Engineer: The target is the YcgL domain-containing protein OPDIPICF_02519 from a BD1-7 clade bacterium: MKKDMNSKLLCSVYRSASREGMYLYVKTSDELSKVPDALISLLGQPELVMKFLVVPEKSVARVTGQAVMDAIEEKGFYLQMPLVEDDDMADIAQKNSKLNKLA

The starting binder is a nanobody, numbered sequentially along its chain: QVKLQQSGGGLVQPGGSLRLSCAASESISSSDLLGWYRQAPGNQRELVATILDAGLIYYADSVKGRFTISRDNAKNTVYLQMNNLEPGDTAVYYCNLTPLSSLVPNIEYWGQGTQVTVSS

The two are predicted to dock like this:
Amino acid sequence: MKKDMNSKLLCSVYRSASREGMYLYVKTSDELSKVPDALISLLGQPELVMKFLVVPEKSVARVTGQAVMDAIEEKGFYLQMPLVEDDDMADIAQKNSKLNKLA
Amino acid sequence: QVKLQQSGGGLVQPGGSLRLSCAASESISSSDLLGWYRQAPGNQRELVATILDAGLIYYADSVKGRFTISRDNAKNTVYLQMNNLEPGDTAVYYCNLTPLSSLVPNIEYWGQGTQVTVSS
Repeated sequence: MKKDMNSKLLCSVYRSASREGMYLYVKTSDELSKVPDALISLLGQPELVMKFLVVPEKSVARVTGQAVMDAIEEKGFYLQMPLVEDDDMADIAQKNSKLNKLA
Repeated sequence: QVKLQQSGGGLVQPGGSLRLSCAASESISSSDLLGWYRQAPGNQRELVATILDAGLIYYADSVKGRFTISRDNAKNTVYLQMNNLEPGDTAVYYCNLTPLSSLVPNIEYWGQGTQVTVSS
């Protein structure tokens, strides 16, 4: 592996048309060529929304830039899944359920 | 190493139904992309349906409204319910598992293939 003297990667970010909160990060020069066709079909004509420079120490998509760069090097893409905001509501419902059982 | 064991299939008349099953030898992760492909003689293998979870499913135009993909993670199994079958659905069907997690190698797993024949 060549030591990356710049330690940075120009990335393109695509938004899923099928599900809000899903984003696909790829090396800009690759576009979608390294992404499995089934995943592209599932995402429904992903739309390019931005390009930016990923650096290892800067946070991207709730992970490190290094993690994004590693995923792109190994798989050709990084897939960001949507946040499950229902965790807060699930916690509230779960706590209420436990109280009802004890009551 | 995941192994995919397919079952179901066979010979059916037009308008009939079949259910294909594909059982994984290991637990199916919520980040595993599951799908069904088919290949008729002389054609390229084509994607029929793929599922990540109950809210994220794709169907090829040729099967929309007739086929339903589903997954049962408790049984490590993906299904393809095929209704109102047509002769054009005749093919060998393959299930596929493609891990999307960045923590695993870029590899996909294929089932052994199941023949579906629709003839009058």

Analyst: All structures and binding outcomes here are computational estimates, and none has been measured.

Engineer: What happens with p.Leu52Arg, p.Tyr58Arg, p.Leu100Ile and p.Asn106Tyr in the binder?

Analyst: That variant ranks far lower than the start and has no reliable pose. Originally, CDR2's Leu52 and Tyr58 both rest against the target's Leu42. Charged arginines may suit that greasy surface poorly, though the CDR3 replacements could also contribute.

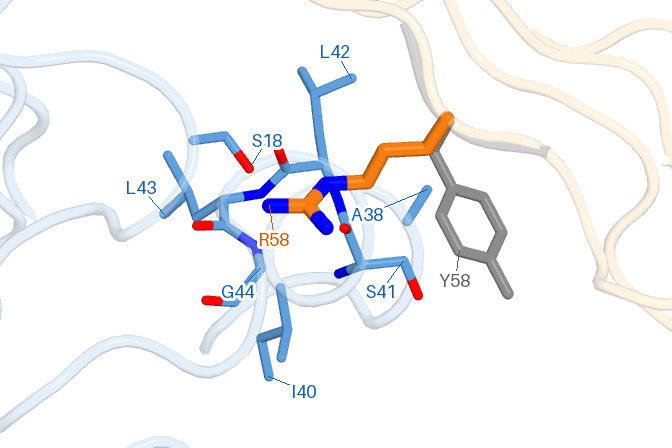
Position 58 for p.Tyr58Arg, overlaid on the earlier pose near target Ser41 and Leu42, with the old side chain gray, the new one orange and target residues blue. Here and below, any dashes link polar atoms that lie close in one sampled model; some don't hold up in repeat predictions, and the text doesn't count them.

Engineer: How about p.Ile51Thr, p.Asp53Tyr, p.Ile57Leu and p.Pro99His?

Analyst: They are predicted to diminish binding. The pose shifts, and position 53 trades its salt bridge with the target's Arg19 for packing against Met81 and Met89. Leu57 gains a backbone hydrogen bond to Arg19, but His99 loses proline's to the target's Lys75. The new contacts apparently fail to compensate.

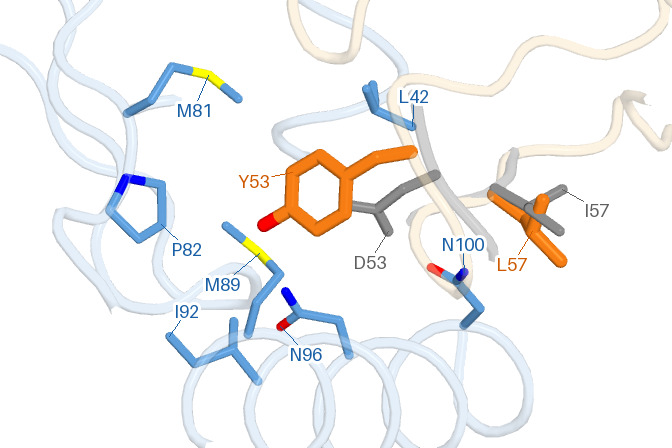
Replacements p.Asp53Tyr and p.Ile57Leu near target Leu42, Met81 and Met89, with the old binder overlaid on the new pose.

Engineer: And p.Thr50Arg, p.Gly55Ser, p.Ile57Ser and p.Tyr58Ile?

Analyst: Predicted binding is much weaker, with no dependable placement. Thr50 and Tyr58 lie against the target's Leu42 in the starting design, so a long charged side chain and the loss of an aromatic ring could both disturb that packing.

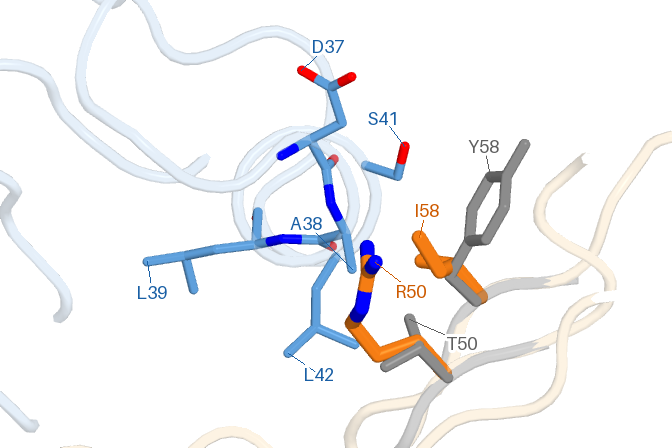
Replacements p.Tyr58Ile and p.Thr50Arg overlaid on the earlier pose near target Ala38, Ser41 and Leu42.

Engineer: What does p.Ile57Arg do alone?

Analyst: It ranks about level, so the start remains the current lead. Either side chain only grazes the target's Leu42, which may explain why charge is tolerated here. The binder's Leu56 loses contact with the target's Met22 at no evident cost.

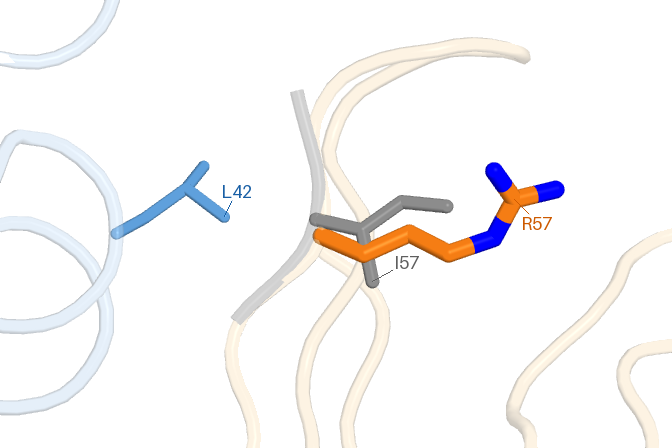
Replacement p.Ile57Arg beside target Leu42.

Engineer: What about p.Leu33Phe, p.Leu52Met, p.Asp53Asn and p.Ser101Lys?

Analyst: The set is computed to be highly unfavorable, and its pose is uncertain. Phenylalanine may crowd the target's Ala38 and Leu39, where CDR1's Leu33 packs. Neutral asparagine also cannot keep the salt bridge to the target's Arg19.

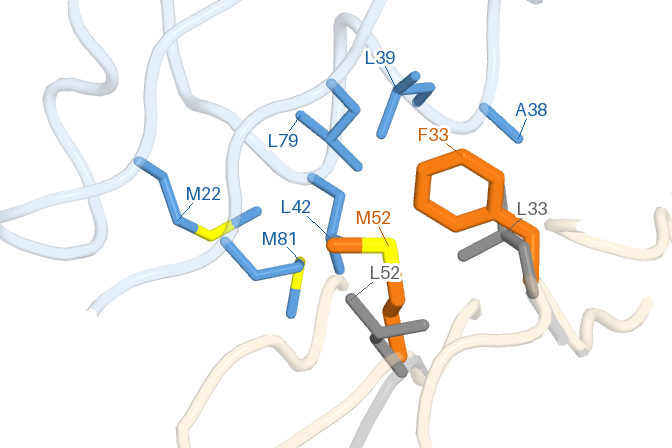
Replacements p.Leu33Phe and p.Leu52Met overlaid on the earlier pose near target Ala38, Leu39, Leu42 and Met81.

Engineer: How do p.Pro99Gln and p.Leu100Ile fare in CDR3?

Analyst: The pair is predicted to bind worse. Leu100 packs against the target's Leu39, Phe77 and Leu79, whereas Ile100 instead makes a backbone hydrogen bond to Lys75, and Gln99 has no lasting contact. Removing proline's rigidity or moving leucine's branch point may reshape the loop.

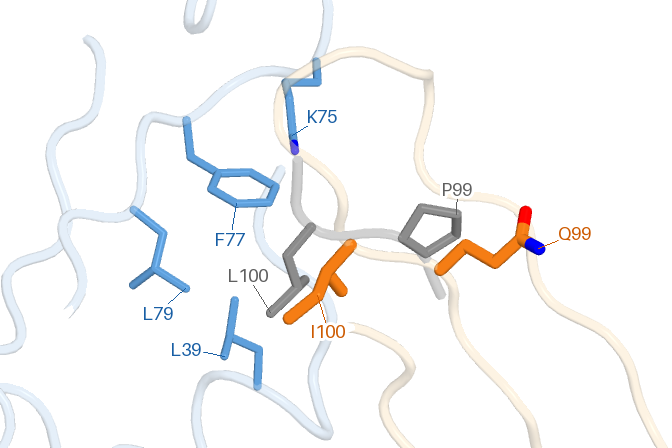
Replacements p.Leu100Ile and p.Pro99Gln with target Leu39, Lys75, Phe77 and Leu79.

Engineer: And p.Leu100Glu with p.Ser102Leu?

Analyst: This variant ranks far lower, without a trustworthy pose. Burying glutamate in the hydrophobic patch that Leu100 occupies would be costly, although replacing Ser102, which touches the target's Ala71, may also matter.

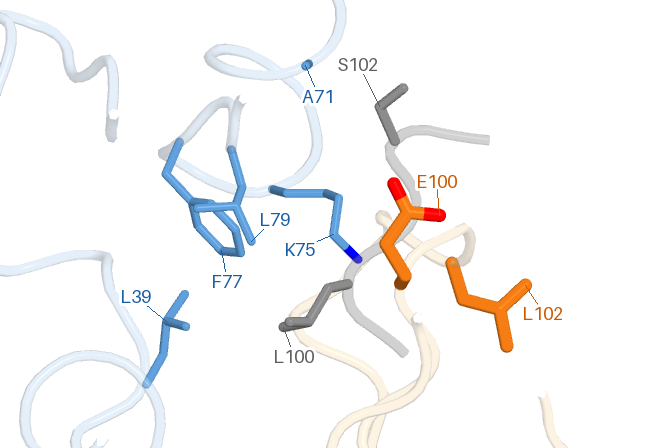
Replacements p.Ser102Leu and p.Leu100Glu overlaid on the earlier pose near target Leu39, Ala71 and Phe77.

Engineer: What comes of p.Leu33Val, p.Leu52Phe, p.Ser101Arg and p.Pro105Leu?

Analyst: They are predicted to diminish binding sharply, leaving the placement unresolved. Valine may fall short of the target's Ala38 and Leu39, while phenylalanine may be too bulky against Leu42 and Met81. The CDR3 changes near the target's Lys75 are suspects too.

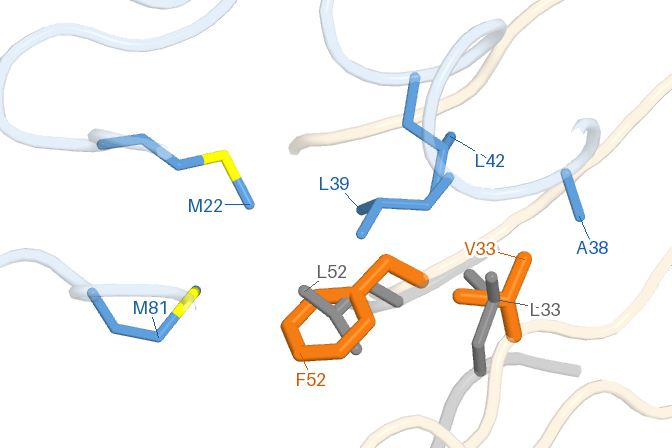
Replacements p.Leu52Phe and p.Leu33Val with target Ala38, Leu39, Leu42 and Met81.

Engineer: How about p.Asp53Tyr, p.Thr98Ser, p.Leu100Ile and p.Asn106Leu?

Analyst: That combination ranks lower, and no convincing pose emerges. It removes the charge that pairs with the target's Arg19 and alters the leucine against Phe77. Both replacements appear in earlier lower-ranking variants, but never alone.

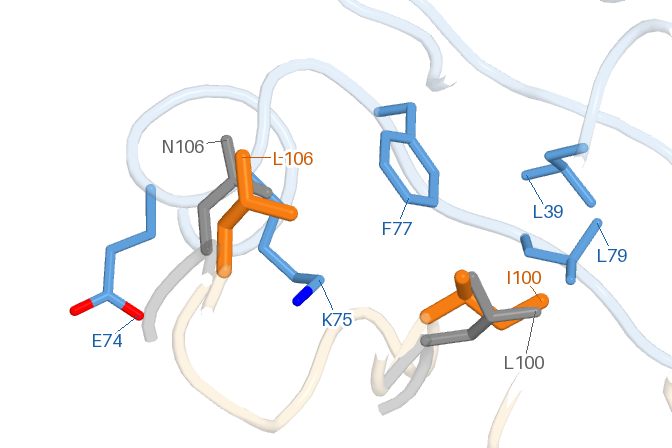
Replacements p.Leu100Ile and p.Asn106Leu overlaid on the earlier pose near target Leu39, Lys75 and Phe77.

Engineer: What about p.Thr98Ile with p.Ser102His?

Analyst: Together they are predicted to boost binding, and this becomes the current lead. Thr98 only brushes the target's Pro36, while the more hydrophobic isoleucine packs against it. His102 reaches the target's Asp70 as well as Ala71, and the binder's Asn106 gains a backbone hydrogen bond with the target's Glu74. Either replacement could account for the gain.

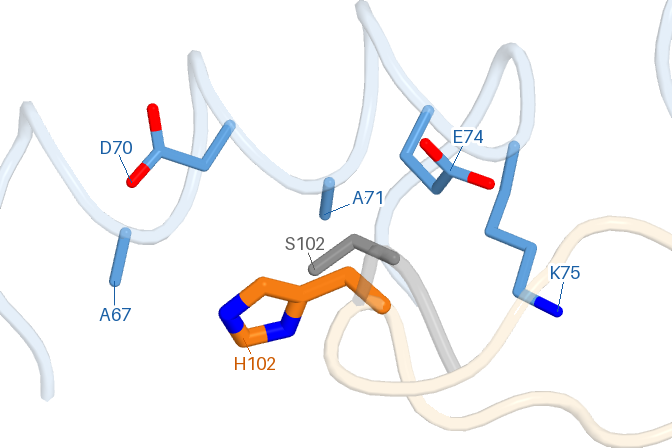
Replacement p.Ser102His with target Asp70, Ala71 and Glu74.

Engineer: From there, what do p.Ile57Thr and p.His102Leu do?

Analyst: The variant is predicted to bind more weakly. Position 57 keeps the backbone hydrogen bond to the target's Arg19 that it has in the current lead. Leu102 contacts the target's Ala71 and Tyr78 but leaves Asp70, and the bond to Glu74 disappears. Histidine may suit this partly polar surface better.

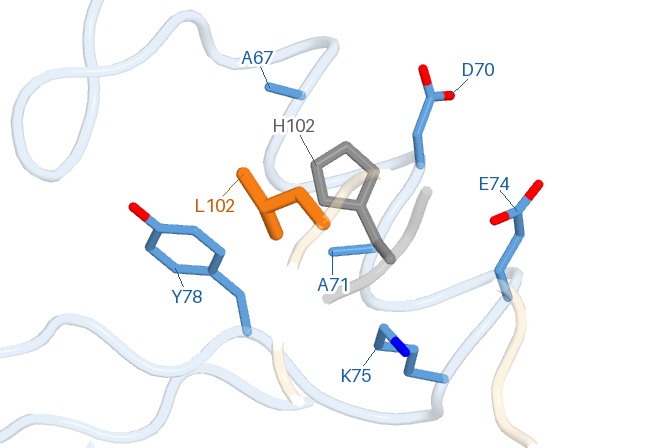
Replacement p.His102Leu with target Asp70, Ala71 and Tyr78.

Engineer: And p.Ser31Leu in CDR1?

Analyst: The ranking is essentially unchanged, so it is not kept. Leucine reaches the target's Met81 where serine has no stable contact, and the binder's Thr50 picks up the target's Ala38. Added contact does not always bring a predicted gain.

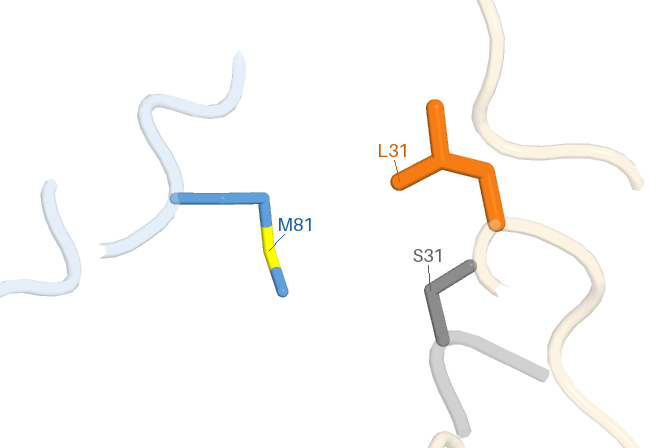
Replacement p.Ser31Leu beside target Met81.

Engineer: What does p.Leu100Lys do?

Analyst: It is computed to be strongly unfavorable, and the pose becomes unreliable. As a lone replacement, it shows how much this position matters. Leucine sits against the target's Leu39 and Phe77, which presumably offer nothing to offset burying lysine's charge.

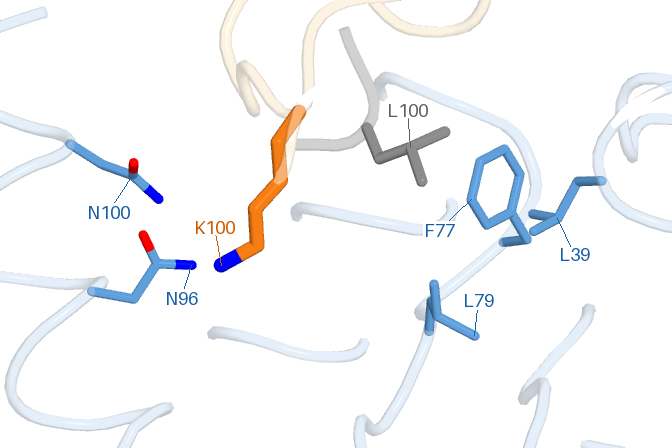
Replacement p.Leu100Lys overlaid on the earlier pose near target Leu39, Phe77 and Leu79.

Engineer: How does p.Pro105Ser fare?

Analyst: It ranks lower than the current lead. Pro105 makes a backbone hydrogen bond to the target's Lys75, whereas serine only skims Glu74 and Lys75, and the binder's Asn106 loses its bond to Glu74. Proline probably holds the loop in a shape that supports these bonds.

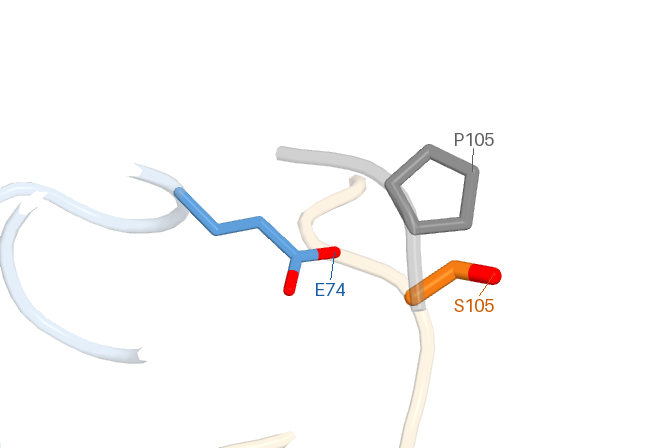
Replacement p.Pro105Ser beside target Glu74.

Engineer: And p.Leu52Glu with p.Leu103Glu?

Analyst: They are predicted to bind much worse, with no credible pose. Leu103 has no consistent target contact, so the likelier cause is putting a charge where Leu52 meets the target's hydrophobic Leu42 and Met81.

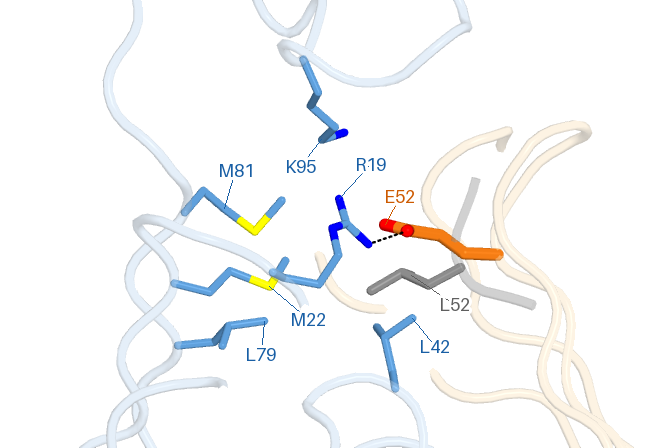
Replacement p.Leu52Glu with target Arg19, Leu42 and Met81.

Engineer: What about p.Thr50Glu, p.Leu56Val, p.Tyr58Leu and p.Ile98Pro?

Analyst: The variant ranks far lower and cannot be placed with confidence. The CDR2 replacements bring charge or smaller side chains to the residues surrounding the target's Leu42, while proline displaces the isoleucine against Pro36. Their effects cannot be separated.

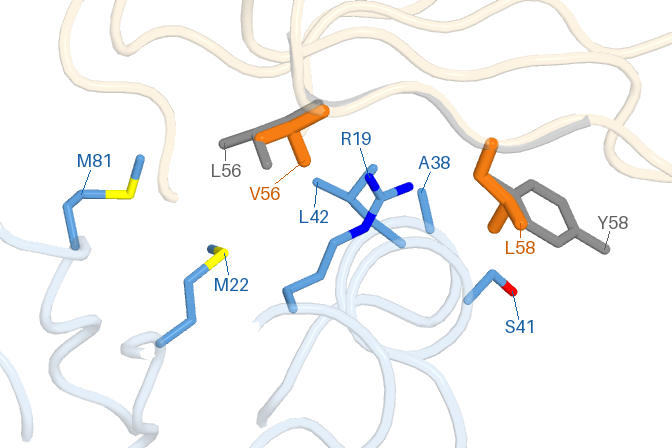
Replacements p.Leu56Val and p.Tyr58Leu overlaid on the earlier pose near target Met22, Ser41 and Leu42.

Engineer: What happens with p.Asn106Arg?

Analyst: It is predicted to bind more tightly and becomes the current lead. Arginine gives up asparagine's bond with the target's Glu74, but hydrogen-bonds to the backbone of Lys34 and Lys75 while still packing against Lys75. Its reach and hydrogen-bond donors plausibly suit those carbonyls. The binder's Leu100 regains the target's Leu79, although positions 57 and 105 lose backbone bonds and His102 leaves Ala71.

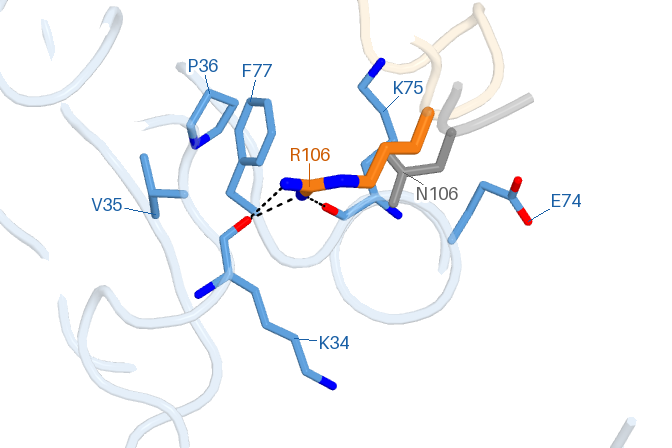
Replacement p.Asn106Arg with target Lys34, Glu74 and Lys75.

Engineer: And p.Ser31Leu, p.Ala54Glu, p.Ile57Arg and p.Val104Ser together?

Analyst: This set ranks higher and is carried forward as the current lead. Leu31 packs against the target's Met81, Ser104 keeps valine's backbone hydrogen bond to Lys75, and Pro105 recovers its own. Glu54 has no persistent contact, and Arg57 hardly meets the target's Leu42. The replacements at 31 and 57 are each neutral alone in earlier designs, so the source of the gain is unclear.

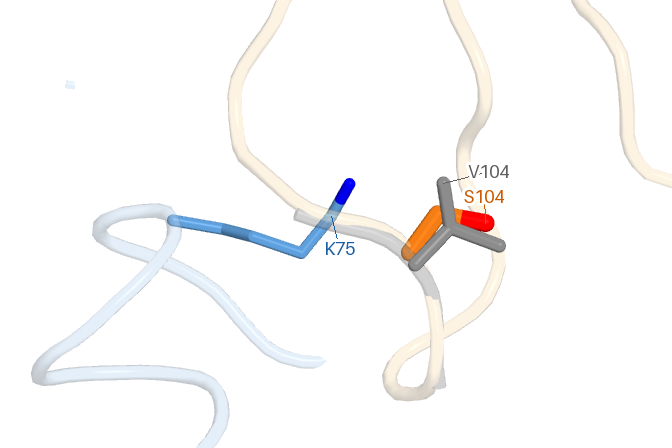
Replacement p.Val104Ser beside target Lys75, with the old binder overlaid on the new pose.

Engineer: What does p.Gly55Asp do?

Analyst: Predicted binding stays about the same, and the current lead stands. Aspartate might seem a natural partner for the target's Arg19, but like glycine it makes only glancing contact.

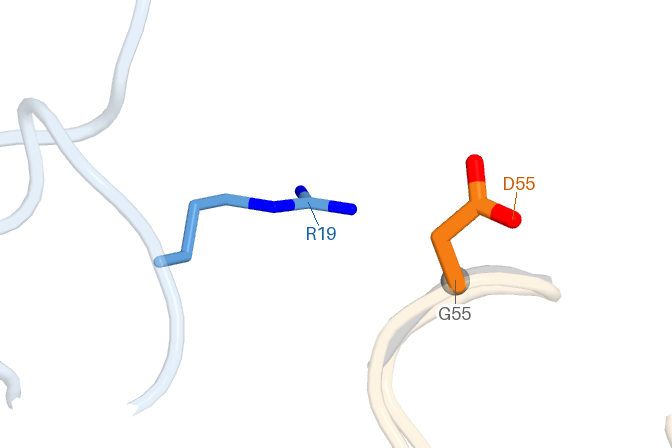
Replacement p.Gly55Asp beside target Arg19.

Engineer: Which design is best overall?

Analyst: The one carrying p.Ser31Leu, p.Ala54Glu, p.Ile57Arg, p.Thr98Ile, p.Ser102His, p.Val104Ser and p.Asn106Arg. It ranks far higher than the start, with a confidently predicted interface.

Its sequence is: QVKLQQSGGGLVQPGGSLRLSCAASESISSLDLLGWYRQAPGNQRELVATILDEGLRYYADSVKGRFTISRDNAKNTVYLQMNNLEPGDTAVYYCNLIPLSHLSPRIEYWGQGTQVTVSS

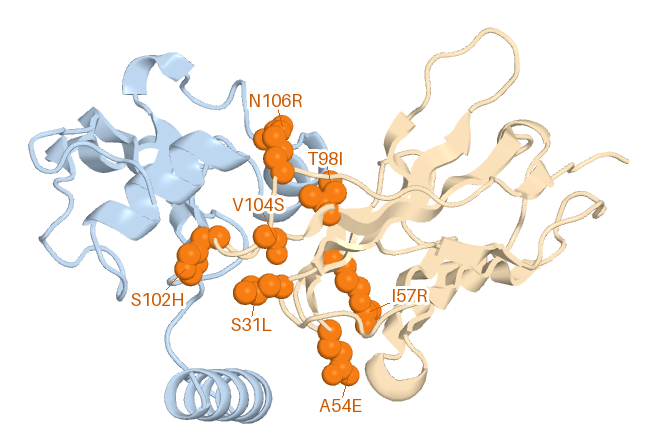
The final complex, with the target pale blue, the binder pale orange and side chains that differ from the start as orange spheres.

Engineer: What does this target want from a binder?

Analyst: The predictions favor a hydrophobic center with polar anchors around it. The binder's Leu100 covers the target's Leu39, Phe77 and Leu79, and its Leu33 and framework Leu47 meet Ala38. The binder's Thr50, Leu52, Leu56 and Tyr58 surround the target's Leu42, while its Asp53 pairs with Arg19. Evidence for keeping most of these comes from combined replacements.

In CDR3, they favor a loop whose backbone bonds to the target's Lys75, with proline at 105 and probably 99, and arginine at 106 reaching the target's backbone. Isoleucine at 98 against the target's Pro36 and histidine at 102, now against Tyr78, are supported as a pair.

They disfavor charge at binder position 100 and probably at 50, 52 and 58, along with resizing the packed leucines or loosening CDR3. Peripheral positions 55 and 57 accept charge, but gain nothing from it alone.